The target is a type II toxin-antitoxin system RelE/ParE family toxin from Oscillospiraceae.

Target sequence: MYKLKITPAAAGDLAEISAYISMQLHNPQAARRIAKNITHDLRLLQQNPHLGFSVSSKIGRETNLRALLSGNYFLFYCVENETIQISRILDGRQDYLRVLFRTEEEK

Starting nanobody, numbered sequentially along the chain: QVQLVESGGGSVQAGGSLRLSCVASGDIDSIAAMGWFRQAPGKEREGVAALLKDFEYTYYADSVKGRFTVSLDNAKNTVYLQMNSLKPEDTALYYCAAGELYTTRRLRAEAYNYWGQGTQVTVSA

The two are predicted to dock like this:
Amino acid sequence: MYKLKITPAAAGDLAEISAYISMQLHNPQAARRIAKNITHDLRLLQQNPHLGFSVSSKIGRETNLRALLSGNYFLFYCVENETIQISRILDGRQDYLRVLFRTEEEK
Amino acid sequence: QVQLVESGGGSVQAGGSLRLSCVASGDIDSIAAMGWFRQAPGKEREGVAALLKDFEYTYYADSVKGRFTVSLDNAKNTVYLQMNSLKPEDTALYYCAAGELYTTRRLRAEAYNYWGQGTQVTVSA
Repeated sequence: MYKLKITPAAAGDLAEISAYISMQLHNPQAARRIAKNITHDLRLLQQNPHLGFSVSSKIGRETNLRALLSGNYFLFYCVENETIQISRILDGRQDYLRVLFRTEEEK
Repeated sequence: QVQLVESGGGSVQAGGSLRLSCVASGDIDSIAAMGWFRQAPGKEREGVAALLKDFEYTYYADSVKGRFTVSLDNAKNTVYLQMNSLKPEDTALYYCAAGELYTTRRLRAEAYNYWGQGTQVTVSA
């Protein structure tokens, strides 16, 4: 089973999603459900890292980035040395490619 | 329901070390984050350190960075706080906390649903 790691940017994404839904939309139950669904899908990735799709095939550019859709959120990740590193967690309806490649220096 | 039980507190001289333990039981699959808080006499409760349960990601208050380390043993459902280079200012009642949301980046108590009873740490000059 693969190890899970998360970048500071992706940890921030999770925190923003949780805070927005629970506090600004006043829906802490939905926030908990979304967190649980993301956690479930992350555990599926630990069992099968290739469950998502390659971002290279979607954009026609060389990258090691993969994506899995979890509800309305893309889980962007890389696989290396039996480790899955979550790079970003972004709403699938925004211009996530612009966000991803504007921050290519992110760790 | 989640229950949290702290242990490992005590008295130590400045410069010393202590390791706190917090054993979690119950519905632990619902927990996204775990952390440590403290409250010194006459002060407000403040966040010390936290981690995201399913990730190797940790967060620390500026006052303890480089001195304290938070870690998790998933097999034992136990979170630890290793406290090195202790100062009298670290004297406080230390609480273990667990939350169901990924809102631990700022160490805010409001993000945590479950709390232990606390374990006393006393650091003498």

All structures and binding effects described here are computed predictions, not experimental findings.

The first step examines proline in place of the nanobody's Leu101 and serine in place of Thr103, both in CDR3. Predicted binding is diminished. Leu101 rests against Ala31 and Arg32 of a target helix, while Thr103 only grazes target Ala15 and Ser18. The variant has no reliable pose; proline may restrict the loop, but the two effects cannot be separated. The starting design remains the current lead.

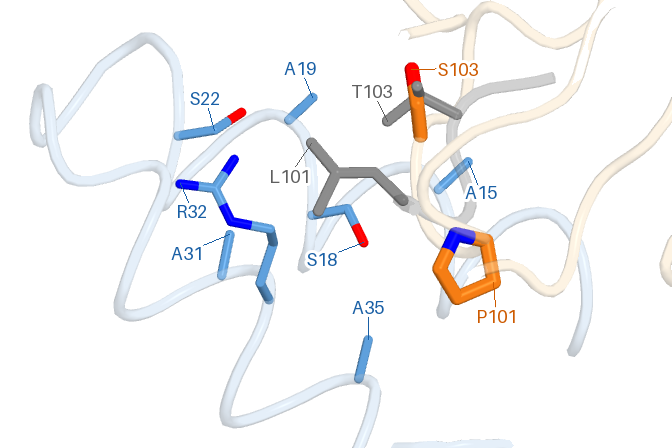
Pro101 and Ser103 are overlaid on the earlier pose near target Ser18, Ala31 and Arg32, with old side chains gray, new ones orange and target residues blue. Throughout, dashed lines are the polar contacts of just the one model drawn; the text counts only contacts that most of the models share.

The variant with glutamate in place of Asp54 and methionine in place of Phe55, in CDR2, is predicted to bind worse. Asp54 forms a salt bridge with target Arg43, and Phe55 lies against target Leu4, Lys5, Ile6 and Leu42. Charge and hydrophobicity are conserved, yet the variant cannot be placed with confidence, suggesting that length or shape matters too.

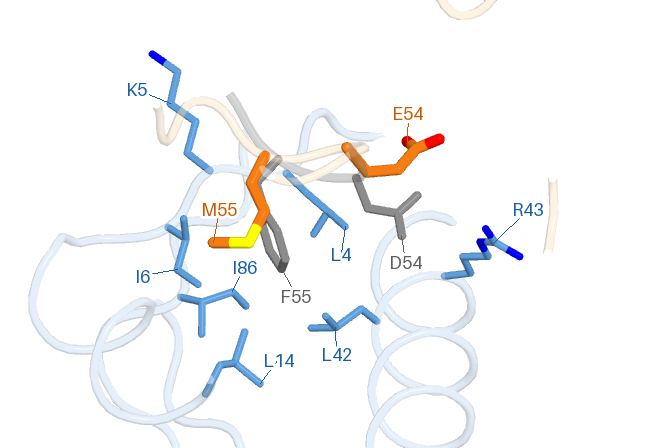
Glu54 and Met55 are overlaid on the earlier pose near target Ile6, Leu42 and Arg43.

Glycine in place of Leu101 is predicted to be detrimental to binding. It removes the side chain that covers target Ala31 and Arg32, and the pose becomes uncertain. Lost contact and a floppier loop are both plausible causes.

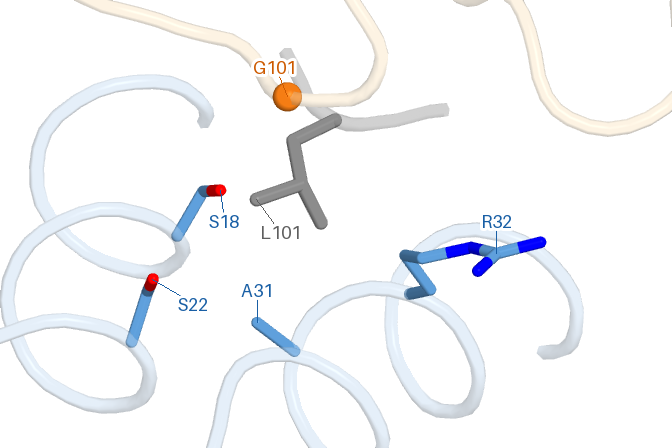
Gly101 is shown with target Ala31 and Arg32.

As a result of valine in place of Leu52 and tryptophan in place of Tyr57, computed affinity decreases. Leu52 brushes target Ile6 and Ala11, and Tyr57 sits against target Ile6, Pro8 and Ala11. No dependable pose emerges. The larger ring may fit this CDR2 patch poorly, though the shortened residue 52 could equally be responsible.

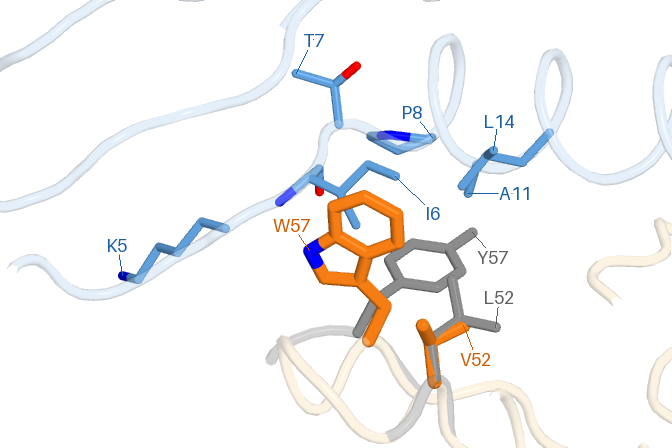
Val52 and Trp57 are overlaid on the earlier pose near target Ile6, Pro8 and Ala11.

The variant with threonine in place of Asp54, proline in place of Phe55 and aspartate in place of Glu56 is expected to bind less strongly. It gives up the charge facing target Arg43 and the neighboring aromatic ring, and shortens a residue that skims target Lys3, Leu4 and Lys5. Its placement is unresolved, and no single mutation can be blamed.

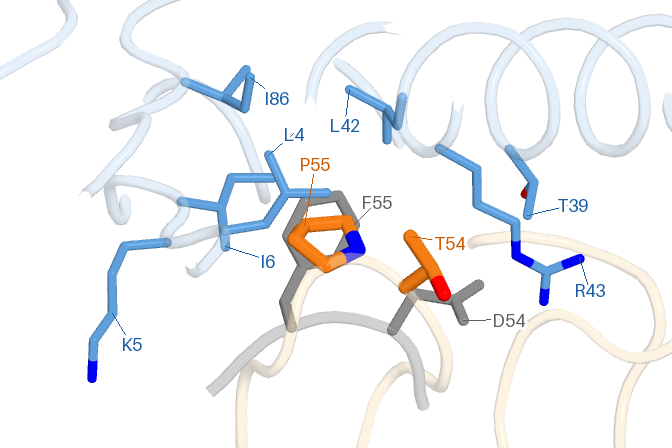
Thr54 and Pro55 are shown with target Ile6, Leu42 and Arg43.

Applied to the current lead, phenylalanine in place of Tyr102 and serine in place of Thr104 favor binding in the model. Both rings at 102 contact target Leu14 and Ala35, but tyrosine's hydrogen bond to target Thr39 gives way to a backbone hydrogen bond with target Ser18. Ser104 lightly touches target Ala15, where threonine had no steady contact. The nonpolar site may suit a ring without a hydroxyl, although serine could contribute. Both mutations are carried forward.

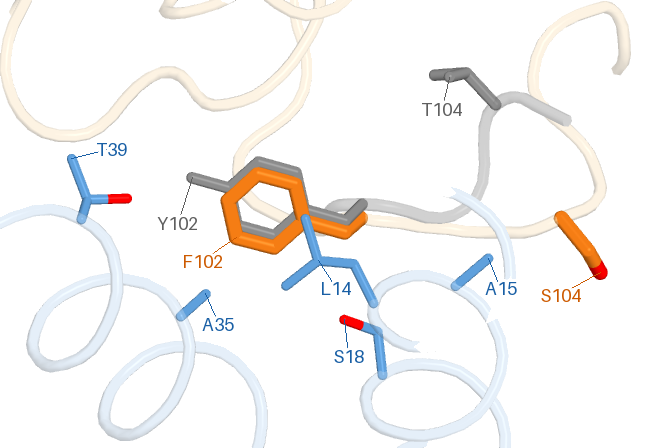
Phe102 and Ser104 are shown with target Leu14, Ala15, Ser18, Ala35 and Thr39.

Here aspartate in place of Lys53 and serine in place of Tyr57 are examined. Predicted binding is greatly diminished. Lys53 lies near the like-charged target Arg43, so an acid looks attractive, but serine removes the ring covering target Ile6, Pro8 and Ala11. With no trustworthy pose, any benefit from the charge reversal remains unknown.

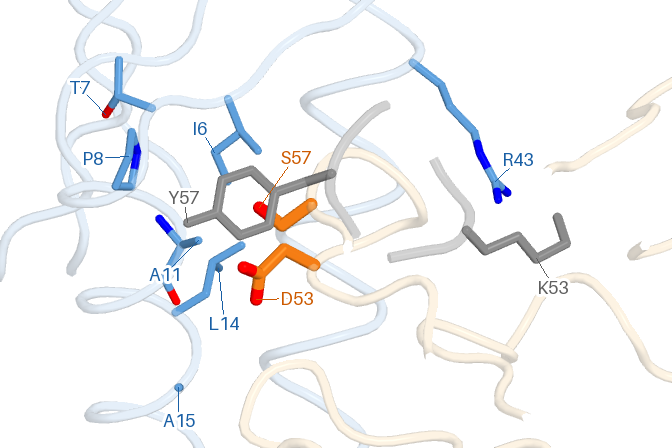
Asp53 and Ser57 are overlaid on the earlier pose near target Ile6, Pro8, Ala11 and Arg43.

The variant with isoleucine in place of Phe55 is predicted to bind far worse. In the current lead, the ring reaches target Leu14 and Ile86 as well as Leu4, Lys5, Ile6 and Leu42. The variant finds no convincing position. Hydrophobicity alone seems insufficient, perhaps because a shorter, branched side chain cannot fill the space between strand and helix.

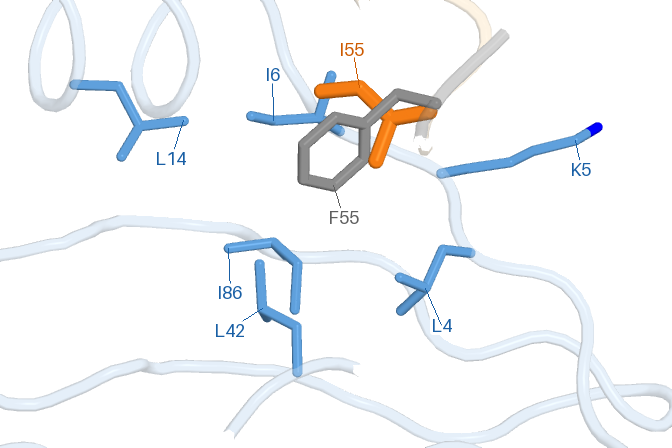
Ile55 is overlaid on the earlier pose among target Leu4, Ile6, Leu14, Leu42 and Ile86.

Valine in place of Ala32 in CDR1, with aspartate in place of Asn113 in CDR3, is predicted to be beneficial. Neither original residue makes steady contact. Val32 now just reaches target Ala35 and Thr39, and Asp113 forms a salt bridge with target Arg32, while the binder's Asp29 loses one with target Arg43. The new contacts apparently outweigh the loss, and both mutations join the current lead.

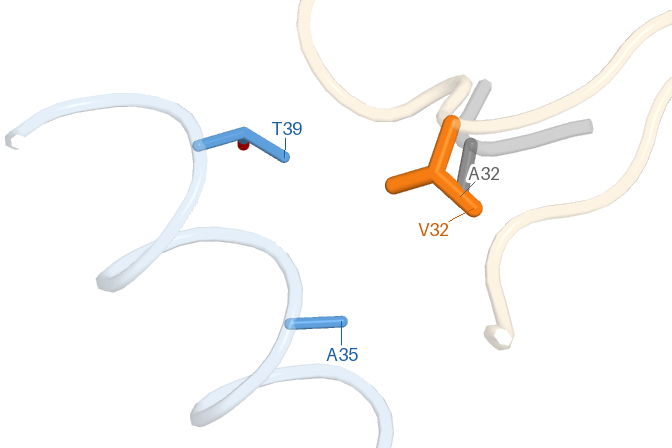
Val32 is shown with target Ala35 and Thr39.

With threonine in place of Phe55, computed affinity decreases sharply, and the pose is no longer well defined. A small polar side chain probably leaves the nonpolar surface of target Leu4, Ile6 and Leu42 poorly covered.

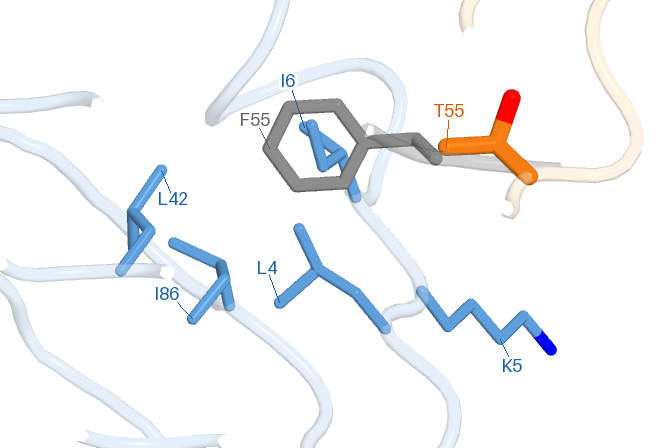
Thr55 is shown with target Leu4, Ile6 and Leu42.

The variant with arginine in place of Phe55 and tyrosine in place of Ser104 is expected to bind much less strongly. It puts a charge where the ring met mostly hydrophobic residues, and bulk where serine grazed target Ala15. Either could explain why no credible pose is found.

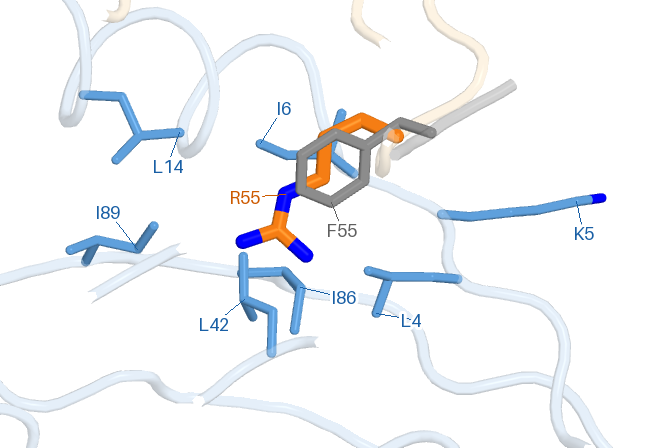
Arg55 is overlaid on the earlier pose among target Leu4, Lys5, Ile6 and Leu42.

Applied to the current lead, glutamate in place of Leu101 favors modelled binding. Leucine's contact with target Ala31 disappears, but glutamate still lies along target Arg32 and adds a salt bridge to it. Arginine offers a hydrocarbon stem and a charged tip, and glutamate appears to complement both. Glu101 is kept.

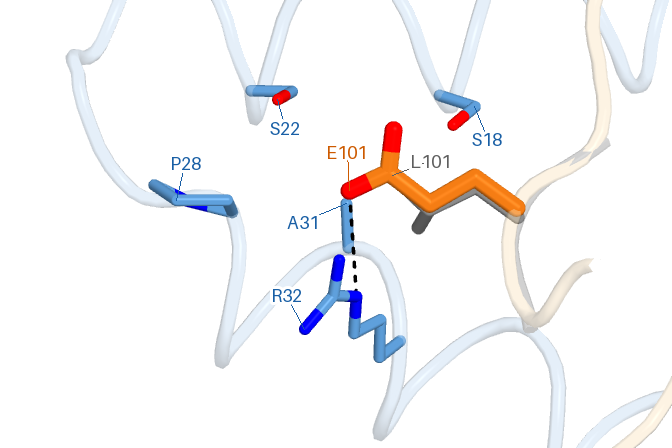
Glu101 is shown with target Ser22, Ala31 and Arg32.

This step examines valine in place of Tyr59 and tyrosine in place of Phe102. Predicted binding is diminished. Residue 59 loses its light touch on target Ala11. Tyr102 still meets target Leu14 and Ala35, but lacks the backbone bond to Ser18 and does not regain the bond to Thr39. Elsewhere, the binder's Phe55 loses contact with target Lys5, its Glu100 stops lying along target Arg32, and its Lys53 moves away from target Arg43. This fits a preference for phenylalanine at 102 without isolating it.

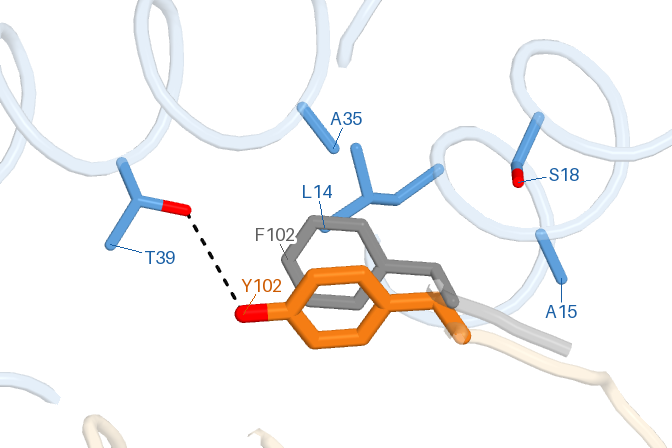
Tyr102 is shown with target Leu14, Ser18, Ala35 and Thr39.

The variant with isoleucine in place of Leu52 is predicted to bind worse. The faint contacts with target Ile6 and Ala11 vanish, although the binder's Phe55 gains contact with target Ile86. Such small shifts explain little, but branching next to the backbone, shared with the earlier valine, may be unwelcome here.

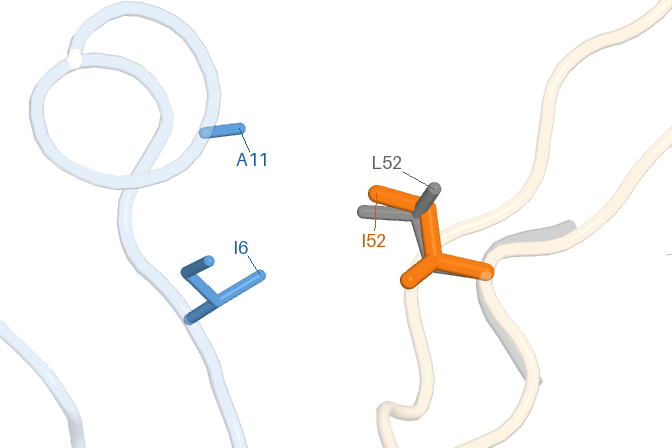
Ile52 is shown with target Ile6 and Ala11.

Tryptophan in place of Glu101 is predicted to be strongly detrimental. The ring lies against target Arg32, but the salt bridge is gone. Contact alone evidently does not replace charge pairing, and the added bulk may also be costly.

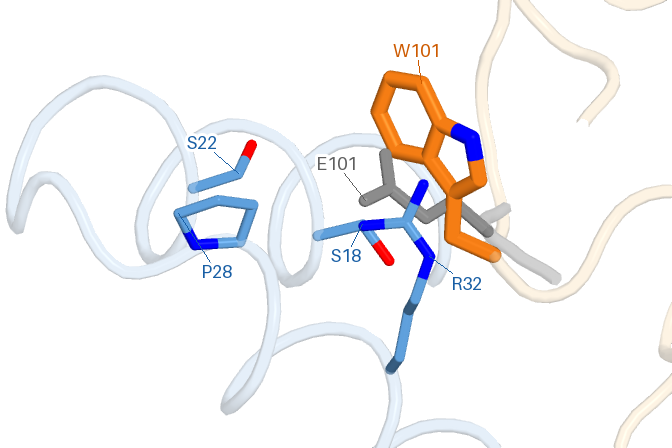
Trp101 is shown with target Ser22, Pro28 and Arg32.

As a result of tyrosine in place of Asp54 and isoleucine in place of Phe55, computed affinity falls steeply. Tyr54 trades the salt bridge for packing against target Thr39 and Arg43. Ile55 retains target Lys5, Ile6 and Leu42 but loses Leu4. Closer contact between the binder's Val32 and target Ala35, and relief of the like-charge pairing at its Lys53, seemingly fail to compensate. Isoleucine was already damaging alone, so tyrosine's share is unclear.

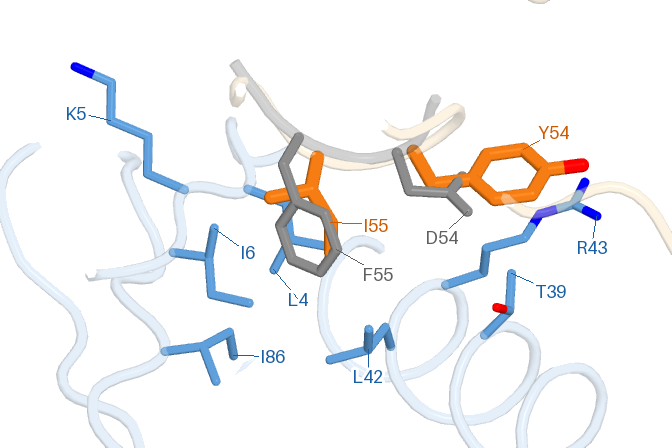
Tyr54 and Ile55 are shown with target Leu4, Ile6, Thr39, Leu42 and Arg43.

The variant with proline in place of both Arg106 and Ala109, and lysine in place of Ala111, is expected to bind more strongly. None of these CDR3 positions had steady contact before, and only Lys111 acquires any, a hydrogen bond to target Ser22. The prolines may stiffen the loop, but the credit cannot be divided. All three mutations are retained.

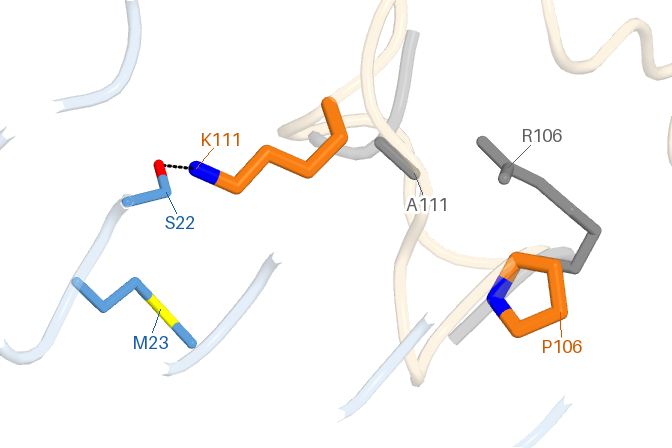
Pro106 and Lys111 are shown with target Ser22 and Met23.

This design is the best overall, with a confidently modelled interface and far better predicted binding than the start: QVQLVESGGGSVQAGGSLRLSCVASGDIDSIVAMGWFRQAPGKEREGVAALLKDFEYTYYADSVKGRFTVSLDNAKNTVYLQMNSLKPEDTALYYCAAGEEFTSRPLRPEKYDYWGQGTQVTVSA

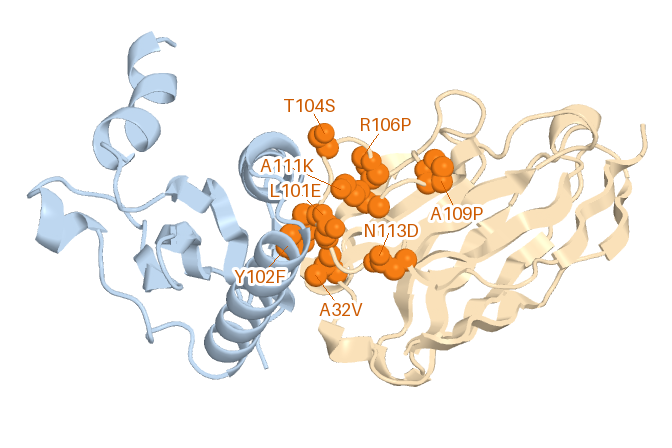
The whole final complex shows the target in pale blue and the binder in pale orange, with side chains that differ from the start as orange spheres.

The predictions favor a binder that joins aromatic packing to acidic partners for the target's arginines. In CDR2, they favor Phe55 against target Leu4, Lys5, Ile6 and Leu42, Tyr57 over target Ile6, Pro8 and Ala11, and Asp54 paired with target Arg43, with leucine kept at 52. In CDR3, they favor Glu100, Glu101 and Asp113 around target Arg32, with Glu101 and Lys111 hydrogen-bonding to target Ser22. Phe102 covers target Leu14 and Ala35, though its advantage, like those of Lys111 and Asp113, appears only alongside other mutations.

They disfavor replacing Phe55, whether by a hydrophobic or a polar side chain, and putting glycine or tryptophan at 101. Every combination that alters Asp54 or Tyr57 also fares worse, so those are best left in place.